User: A phenylalanine sits amid the binding site of this target, a DUF4157 domain-containing protein from Phaeodactylibacter. How does the starting minibinder meet it?

Target: MNYWWAIFMPGLLLLSCQPVPEAESTFEPSPGKVVHLLDSIQAAQQLQTDKKEGFFEKISPLDTRLQMGIPLDSAIPAPVLRKNYKPFLGRQAMPLKTTDRTLLKATFEQAYAFCDSLSPGLLPDTVLLGKMETDIFGPSVYFTRERAIFIPKNELYEGNQALLPVVLHELFHLISRYNPALRSKLYALIGFQKLDAPLHFPTPLLKRRLLNPDGIDHNYAIELPDSTGEAKRYISVITADTAGPYPGKRYFDYIDFRLYPLLPTDTGYTVQPQGVPPEAAPGFFGQIGDNTGYIIHPDEILADNFVLLVLRKTGKKNFAARPLSEGGETLLRQMEAVLKR

Starting binder: ESEKERKIKKYKKKILKVLKDFSPELREYVEELMEDLDPTARQLKAILNILKRANEYMKEKGTPLSNLELVGIKRRIFLVLEYLDDDDDDDDD

Folding the sequences together gives this model.
């Protein structure tokens, strides 16, 4: 060892041991609004935290098993699944490349400009953006948690010119999450009314329930006629269909969306164990309209309608390639009236 | 035949090739859109990218698209045609 001091060349070691925050870790898409571009450490923390909606207290072990890709016939106990889930989510976090940051900055500046022209101050003061692997839900599946939007890596490529509509969809989830009075008005446009009492899931149903991170709440119900024509309240629930003959290879292979009737009780409502498919629920499609097929939660229905409304306001020549139904057009006009206040 | 027309033919051919790996429902949906709406080269390239990424994912996992994934892809293709402008529309200097 010719010169032992060379082993501790502090400048070189400091560069290799400590990441330096980039100057472009935030931007201001409109006055008083800030977007944070998370590094992988910050994204990992955000993936594992939900103080706003209690996602981690509500998620079933079966849901975590499916997200982690653990075979259904594996004998892993629920406490182990719960213990491993947050570390699994943290490992999904990825760093944003410079080209990713450029794309996101341009896209979010446009999104804020369009939303501000629709209703000033509509979007949250703070939004966090994290990049993630595609191993949870799939390569094109975004989700939100608190004020964070998590973007799958395959969506962040040079020349992705279809990013703005998906960004608007995710931003709607944040608008809805943080504006409960506005949410109730918007939900009413598609027939969903806030429940006035607590909701109870029977344990067998709760064990099969899948939790949509963008639509955690089941505290809004739609009133529909039952088989006798009597008005009943229903909630939108997704569950895991694990009874099929195939092994299932992706999270979306398991999703079974149904409408579950509620039974009033002395202390609130109890979700009934048998759900009806939406195509067997008279009146459902008449109330939610026909602007989207992504109907697994009222927040998803409204997010897709929000995208159409905002894009309409751009006035682009190609906007009317496929005209909406008269009812679909009416829903957008009603949504605009609610959002403009 | 112009440069734009050659790009359109190229992208349509690539789209038709990748569609062979998808369900008849998605194939017919995209083919109808291409015939009815005369998408621009920019729109066709965006559609091709959506389909290629979905195809790579299906091949990696060895399963077809679920019903919800199909809904999502059709919607994304629809929005490309509604949102994505020809560059000529941005000549409003």
């Amino acid at each position: 060892m010719n010169y032992w001091w060379a082993i501790f060349m502090p400048g070189l070691l400091l560069l290799s041991c400590q990441p330096v925050p980039e100057a472009e870790s935030t931007f201001e898409p409109s006055p008083g609004k800030v977007v944070h571009l998370l590094d992988s450490i910050q994204a990992a923390q955000q993936l594992q935290t939900d103080k706003k909606e209690g996602f981690f207290e509500k998620i079933s072990p079966l849901d975590t098993r499916l997200q982690m890709g653990i075979p259904l016939d594996s004998a892993i106990p629920a406490p182990v699944l719960r213990k491993n889930y947050k570390p699994f989510l943290g490992r999904q976090a990825m760093p944003l490349k410079t080209t990713d940051r450029t794309l996101l900055k341009a896209t979010f500046e446009q999104a804020y400009a369009f939303c501000d022209s629709l209703s000033p101050g509509l979007l949250p003061d703070t939004v966090l953006l994290g990049k993630m692997e595609t191993d949870i839900f799939g390569p094109s599946v975004y989700f939100t948690r608190e004020r964070a939007i998590f973007i799958p890596k395959n969506e962040l490529y040079e020349g992705n010119q279809a990013l703005l509509p998906v960004v608007l969809h995710e931003l709607f989830h944040l608008i809805s999450r943080y504006n409960p009075a506005l949410r109730s008005k918007l939900y009413a446009l598609i027939g969903f009314q806030k429940l006035d009492a607590p909701l109870h899931f029977p344990t067998p149903l709760l064990k099969r329930r899948l939790l949509n991170p963008d639509g955690i709440d089941h505290n809004y119900a739609i009133e529909l006629p039952d088989s006798t024509g009597e008005a009943k309240r229903y909630i939108s629930v997704i569950t895991a269909d694990t009874a099929g003959p195939y092994p299932g290879k992706r999270y979306f292979d398991y999703i079974d969306f149904r409408l579950y009737p509620l039974l009033p009780t002395d202390t609130g409502y109890t979700v009934q164990p048998q759900g009806v498919p939406p195509e067997a629920a008279p009146g459902f499609f008449g109330q939610i309209g026909d602007n989207t097929g992504y109907i697994i939660h009222p927040d998803e229905i409204l997010a897709d309608n929000f995208v159409l409304l905002v894009l309409r306001k751009t006035g682009k020549k190609n906007f009317a390639a496929r005209p909406l139904s008269e009812g679909g057009e009416t829903l957008l006009r009603q949504m605009e009236a609610v959002l403009k206040r | 035949e112009s440069e734009k027309e050659r790009k359109i033919k190229k992208y349509k051919k690539k789209i038709l090739k990748v569609l062979k790996d998808f369900s008849p429902e998605l194939r017919e949906y995209v083919e109808e859109l291409m015939e009815d709406l005369d998408p621009t080269a920019r729109q066709l390239k965006a559609i091709l990218n959506i389909l290629k990424r979905a195809n790579e994912y299906m091949k990696e996992k060895g399963t077809p698209l679920s019903n919800l994934e199909l809904v999502g892809i059709k919607r994304r293709i629809f929005l490309v045609l509604e949102y994505l402008d020809d560059d000529d529309d941005d000549d409003d200097d």

Reply: The binder's fourth helix begins against that residue, target Phe252, and runs past Asp304 and Pro165, while its third helix lies along Pro139 and Tyr157. All structures and outcomes here are computed, and none is measured. Each candidate is compared with the parent sequence, the best design so far.

User: What does Glu32Trp + Lys61Tyr do? Binder Glu32 has no stable contact, and Lys61 rests on target Arg250.

Reply: This candidate is inferior by the score. Trp32 stays clear of the target, and Tyr61 touches Lys249 and Arg250. Binder Arg75 and Glu82 lose hydrogen bonds to the target backbone, but neither swap can be blamed alone.

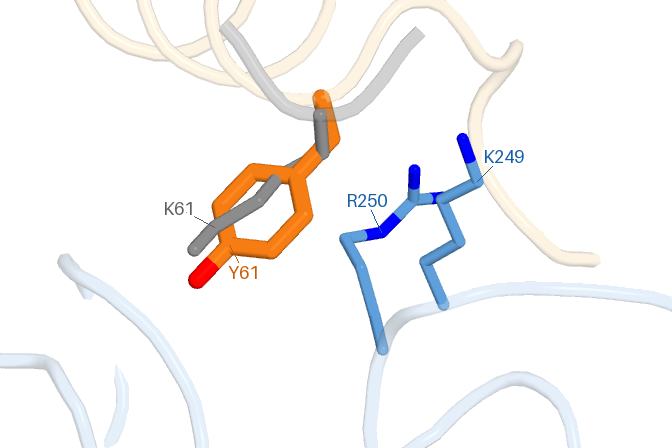
Lys61Tyr beside target Lys249 and Arg250, with the old side chain gray, the new one orange and target residues blue. The close-ups each come from a single predicted structure, whose polar contacts are dashed; a bond that most other predictions lack is treated as absent in the text.

User: And Tyr83Leu? The tyrosine hydrogen-bonds to target Gln110 and lies against Leu164, Pro165 and Leu311.

Reply: It is predicted to bind far more weakly, with no reliable placement of the binder. Leucine has no hydroxyl and less reach, so it probably cannot fill this mostly nonpolar patch.

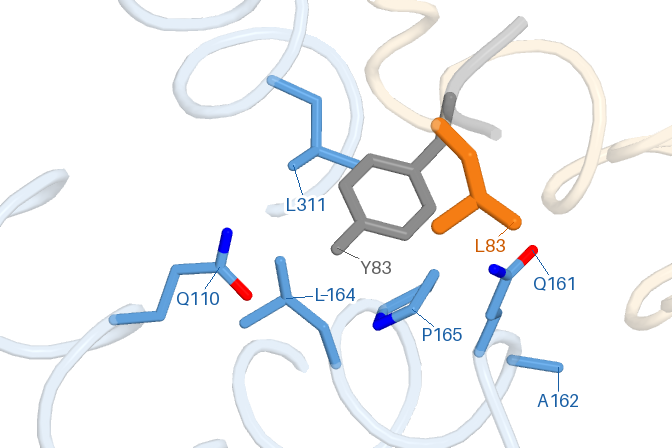
Tyr83Leu with target Gln110, Leu164, Pro165 and Leu311.

User: What about Glu69His? Glu69 forms a salt bridge with target Arg250 and touches Phe252, close to the like-charged Asp253.

Reply: By the score it is far inferior. His69 hydrogen-bonds to the backbone of Phe137 and contacts Pro139 and Phe252. The salt bridge goes, and binder Tyr57 also leaves Arg250, so a loosened hold on that arginine may be the cost.

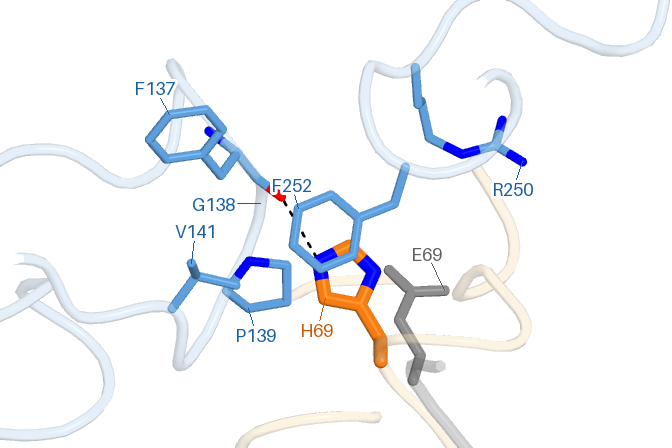
Glu69His among target Phe137, Pro139, Arg250 and Phe252.

User: How does Leu37Phe + Asp85Glu fare? Leu37 touches target Ala321, and Asp85 pairs with Lys316.

Reply: Much weaker binding is predicted. Phe37 reaches Arg322 as well, but Glu85 touches Lys316 without a salt bridge, and binder Arg75 and Glu82 lose bonds to the target backbone. Either larger side chain might displace the helix.

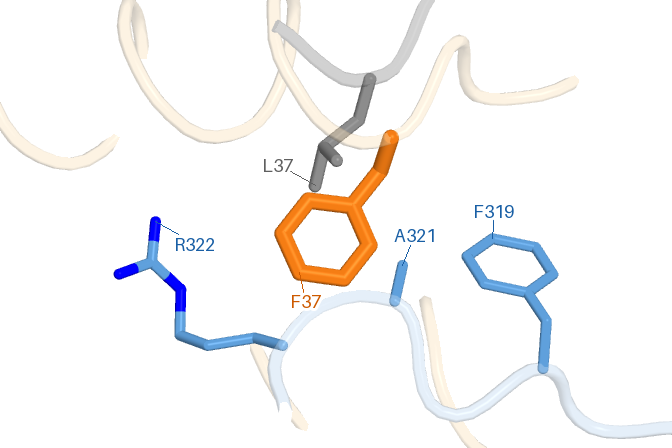
Leu37Phe near target Phe319, Ala321 and Arg322.

User: And Glu69Tyr + Arg76Leu? These positions form salt bridges with target Arg250 and Glu155, respectively.

Reply: The candidate is far inferior by the score, and its position on the target is too uncertain to read contacts. Removing both charge pairs is a plausible cause.

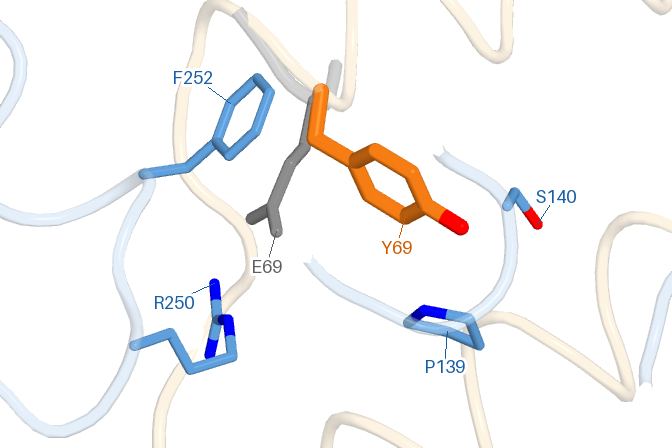
Glu69Tyr, laid onto the earlier design's pose, with target Pro139, Arg250 and Phe252.

User: What of Tyr57Trp + Glu69His? Tyr57 lies on target Gly138, Pro139 and Arg250, and Glu69 pairs with that arginine.

Reply: This pair is predicted to bind more tightly and becomes the parent sequence. Trp57 keeps the tyrosine's contacts and adds a hydrogen bond to Thr134, while His69 again bonds to the Phe137 backbone. Histidine alone fares badly, so tryptophan makes the difference here, perhaps because its larger ring reaches Thr134 without leaving Arg250.

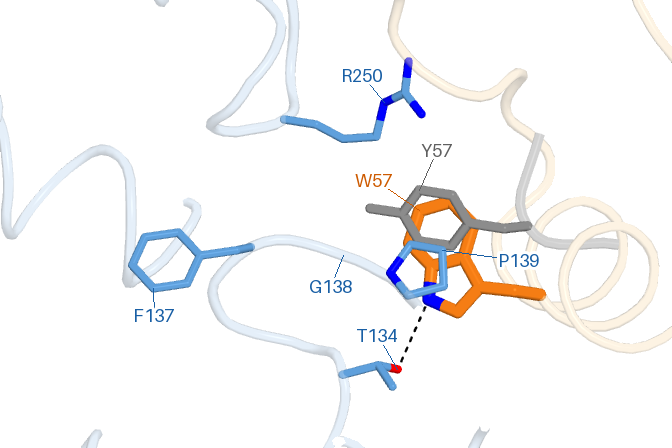
Tyr57Trp against target Thr134, Gly138, Pro139 and Arg250.

User: What happens with Arg53Ile? Arg53 leans on target Tyr157.

Reply: It is superior by the score, so Ile53 joins the parent sequence. It touches Asn154 as well as Tyr157, and binder Trp57 now bonds to the backbone of Thr134. The arginine has no salt bridge to lose, and a compact nonpolar side chain likely sits better against the ring.

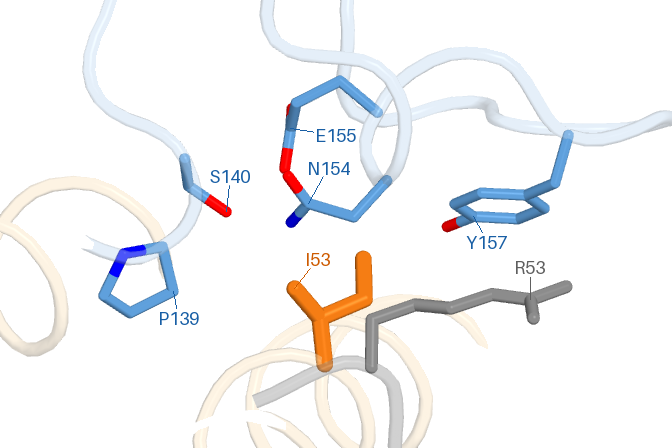
Arg53Ile beside target Asn154, Glu155 and Tyr157.

User: And Glu32Ser + Trp57Tyr? Glu32 still has no lasting contact, while Trp57 bonds to target Thr134 and covers Gly138, Pro139 and Arg250.

Reply: The prediction is weaker binding. Ser32 makes no stable contact either. Tyr57 keeps the packing but lacks the Thr134 bond, and binder Lys61 loses a salt bridge to Asp135. That fits His69 needing tryptophan beside it, though Ser32 may contribute.

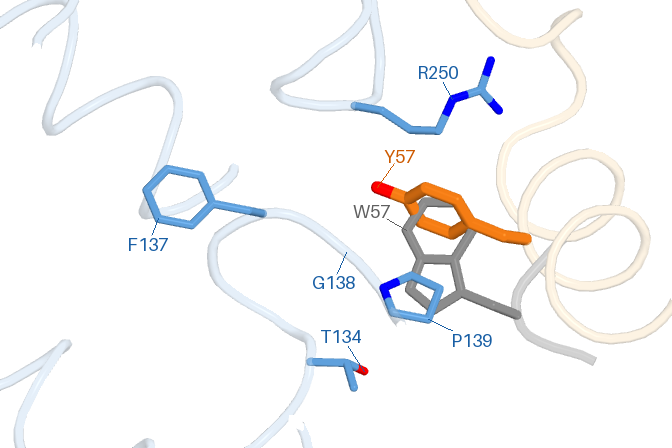
Trp57Tyr with target Thr134, Gly138, Pro139 and Arg250.

User: What about Ala54Val + Asp85His? Ala54 only grazes target Pro139, and Asp85 pairs with Lys316.

Reply: The two designs are about level by the score, and the parent sequence stays. Val54 settles on Pro139, while His85 touches Lys316 without a salt bridge. A gain may offset a loss, or neither may matter much.

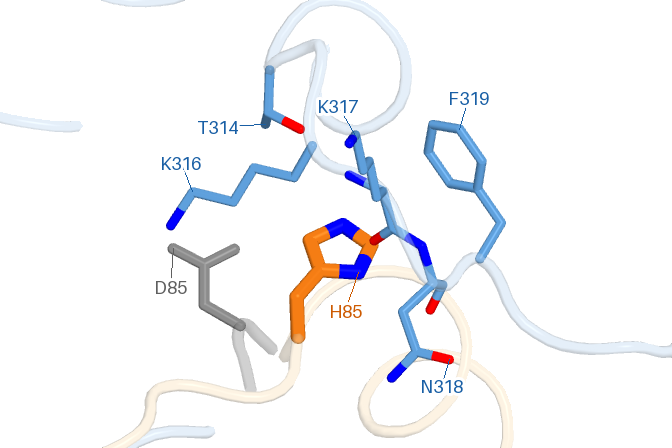
Asp85His near target Lys316 and Asn318.

User: How about Arg75Lys? Arg75 forms a salt bridge with target Asp304 and hydrogen-bonds to the backbones of Asn291 and Asp304.

Reply: Lysine is predicted to bind more weakly. It keeps the salt bridge but neither backbone bond, which suggests that charge alone is not enough here.

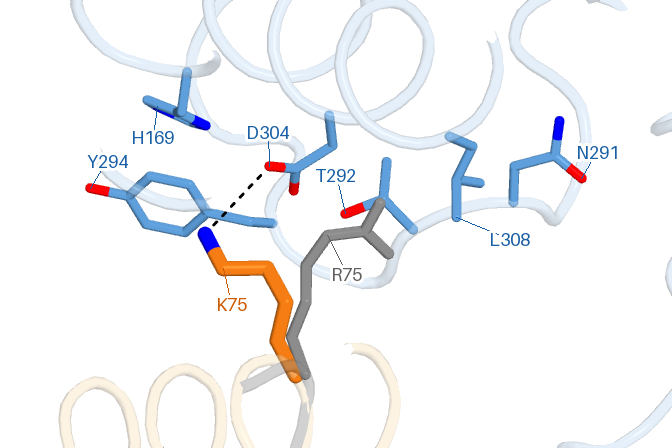
Arg75Lys with target Asn291, Tyr294 and Asp304.

User: And Arg75Ile, replacing the same arginine at target Asn291 and Asp304?

Reply: Predicted binding is essentially unchanged, so Arg75 stays. Ile75 gives up all those polar links and rests on Tyr294. The position seems to accept either arginine's hydrogen bonding or nonpolar packing, and lysine supplies neither well.

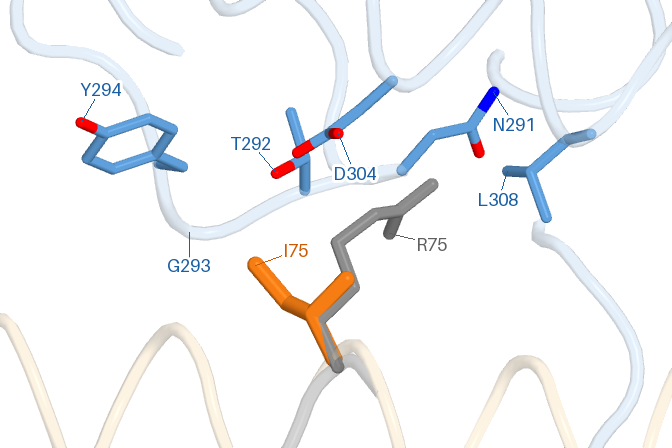
Arg75Ile with target Asn291, Tyr294 and Asp304.

User: What does Arg42Gln do? Arg42 touches and hydrogen-bonds to target Gln161.

Reply: It is on a par by the score and is not carried forward. Gln42 makes the same contacts, so the charge appears dispensable.

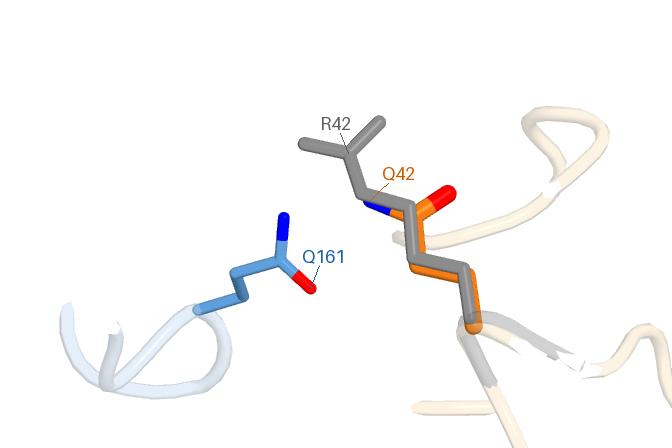
Arg42Gln facing target Gln161.

User: And Leu68Glu? Leu68 nestles against target Phe252, Tyr294 and Ile296.

Reply: This swap is inferior by the score. Glu68 retains only Phe252, probably because a carboxylate is poorly suited to such hydrophobic surroundings.

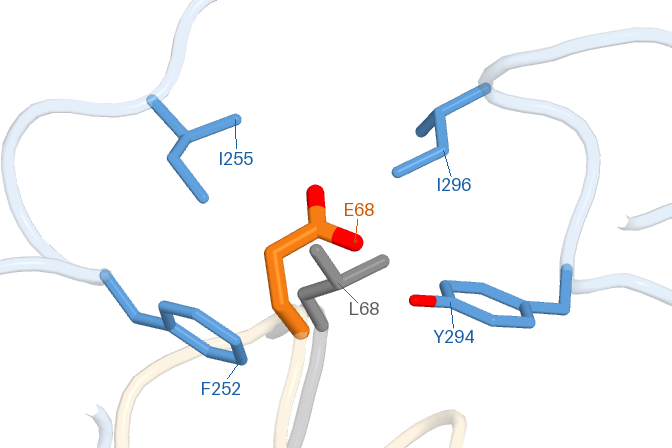
Leu68Glu among target Phe252, Ile255, Tyr294 and Ile296.

User: What about Gly72Leu + Leu79Trp? Gly72 has no stable contact, and Leu79 touches target Pro165 and Val307.

Reply: Tighter binding is predicted, and both swaps enter the parent sequence. Leu72 meets Phe252 and Tyr294, Trp79 extends to Val166 and Asp304, and binder Phe78 gains Leu324. Both likely fill empty space, and leucine favors a helix more than glycine does, but their shares cannot be separated.

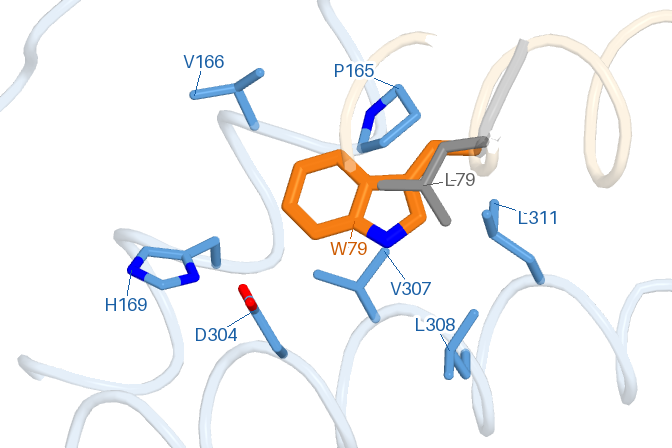
Leu79Trp against target Pro165, Val166, Asp304 and Val307.

User: And Arg76Ala? Arg76 pairs with target Glu155, bonds to the Ala162 backbone and touches Val166.

Reply: The candidate is predicted to bind more weakly. Ala76 holds no steady contact, and binder Trp57 and Thr63 lose their bonds to the target backbone. Alanine is presumably too short and nonpolar to replace this anchor.

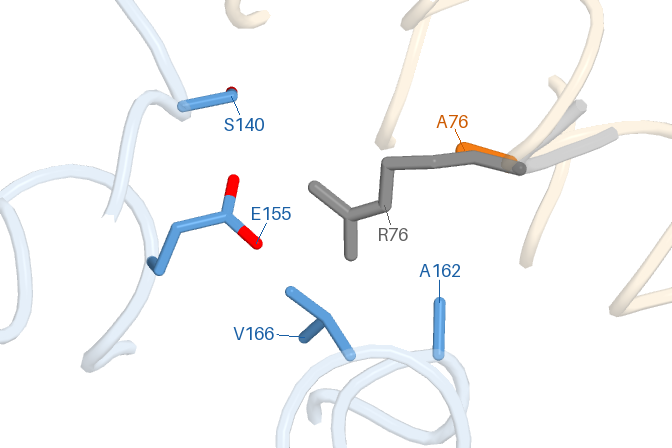
Arg76Ala near target Glu155, Ala162 and Val166.

User: Which design comes out best, and what does this target want?

Reply: The best carries Arg53Ile + Tyr57Trp + Glu69His + Gly72Leu + Leu79Trp. It is far superior to the start by the score, with a confidently predicted interface.

Final binder: ESEKERKIKKYKKKILKVLKDFSPELREYVEELMEDLDPTARQLKAILNILKIANEWMKEKGTPLSNLHLVLIKRRIFWVLEYLDDDDDDDDD

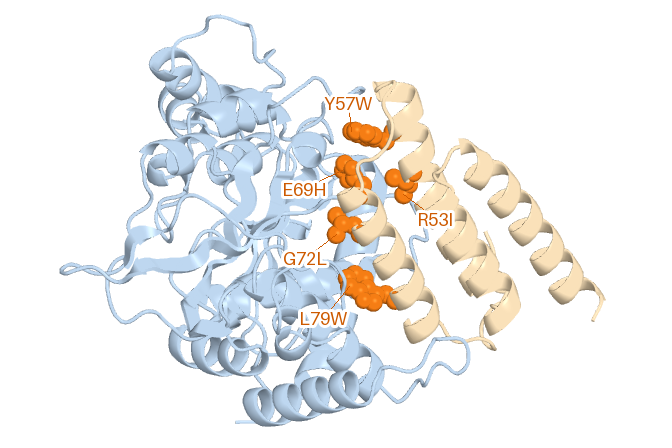
The final complex, with the target pale blue, the binder pale orange and side chains that differ from the start as orange spheres.

The predictions favor large nonpolar side chains along the binder's fourth helix: Leu68 and Leu72 on target Phe252 and Tyr294, Trp79 by Pro165 and Val307, and Tyr83 by Leu164 and Leu311. Leu72 and Trp79 are supported only as a pair. On the third helix, they favor Ile53 against target Tyr157, and Trp57 partnering His69 on the loop from Thr134 to Pro139.

Among polar binder positions, Arg76 is worth keeping opposite target Glu155. Position 75 accepts arginine or isoleucine, and position 42 arginine or glutamine. The predictions disfavor glutamate at 68, lysine at 75, alanine at 76, leucine at 83, and histidine at 69 without tryptophan at 57.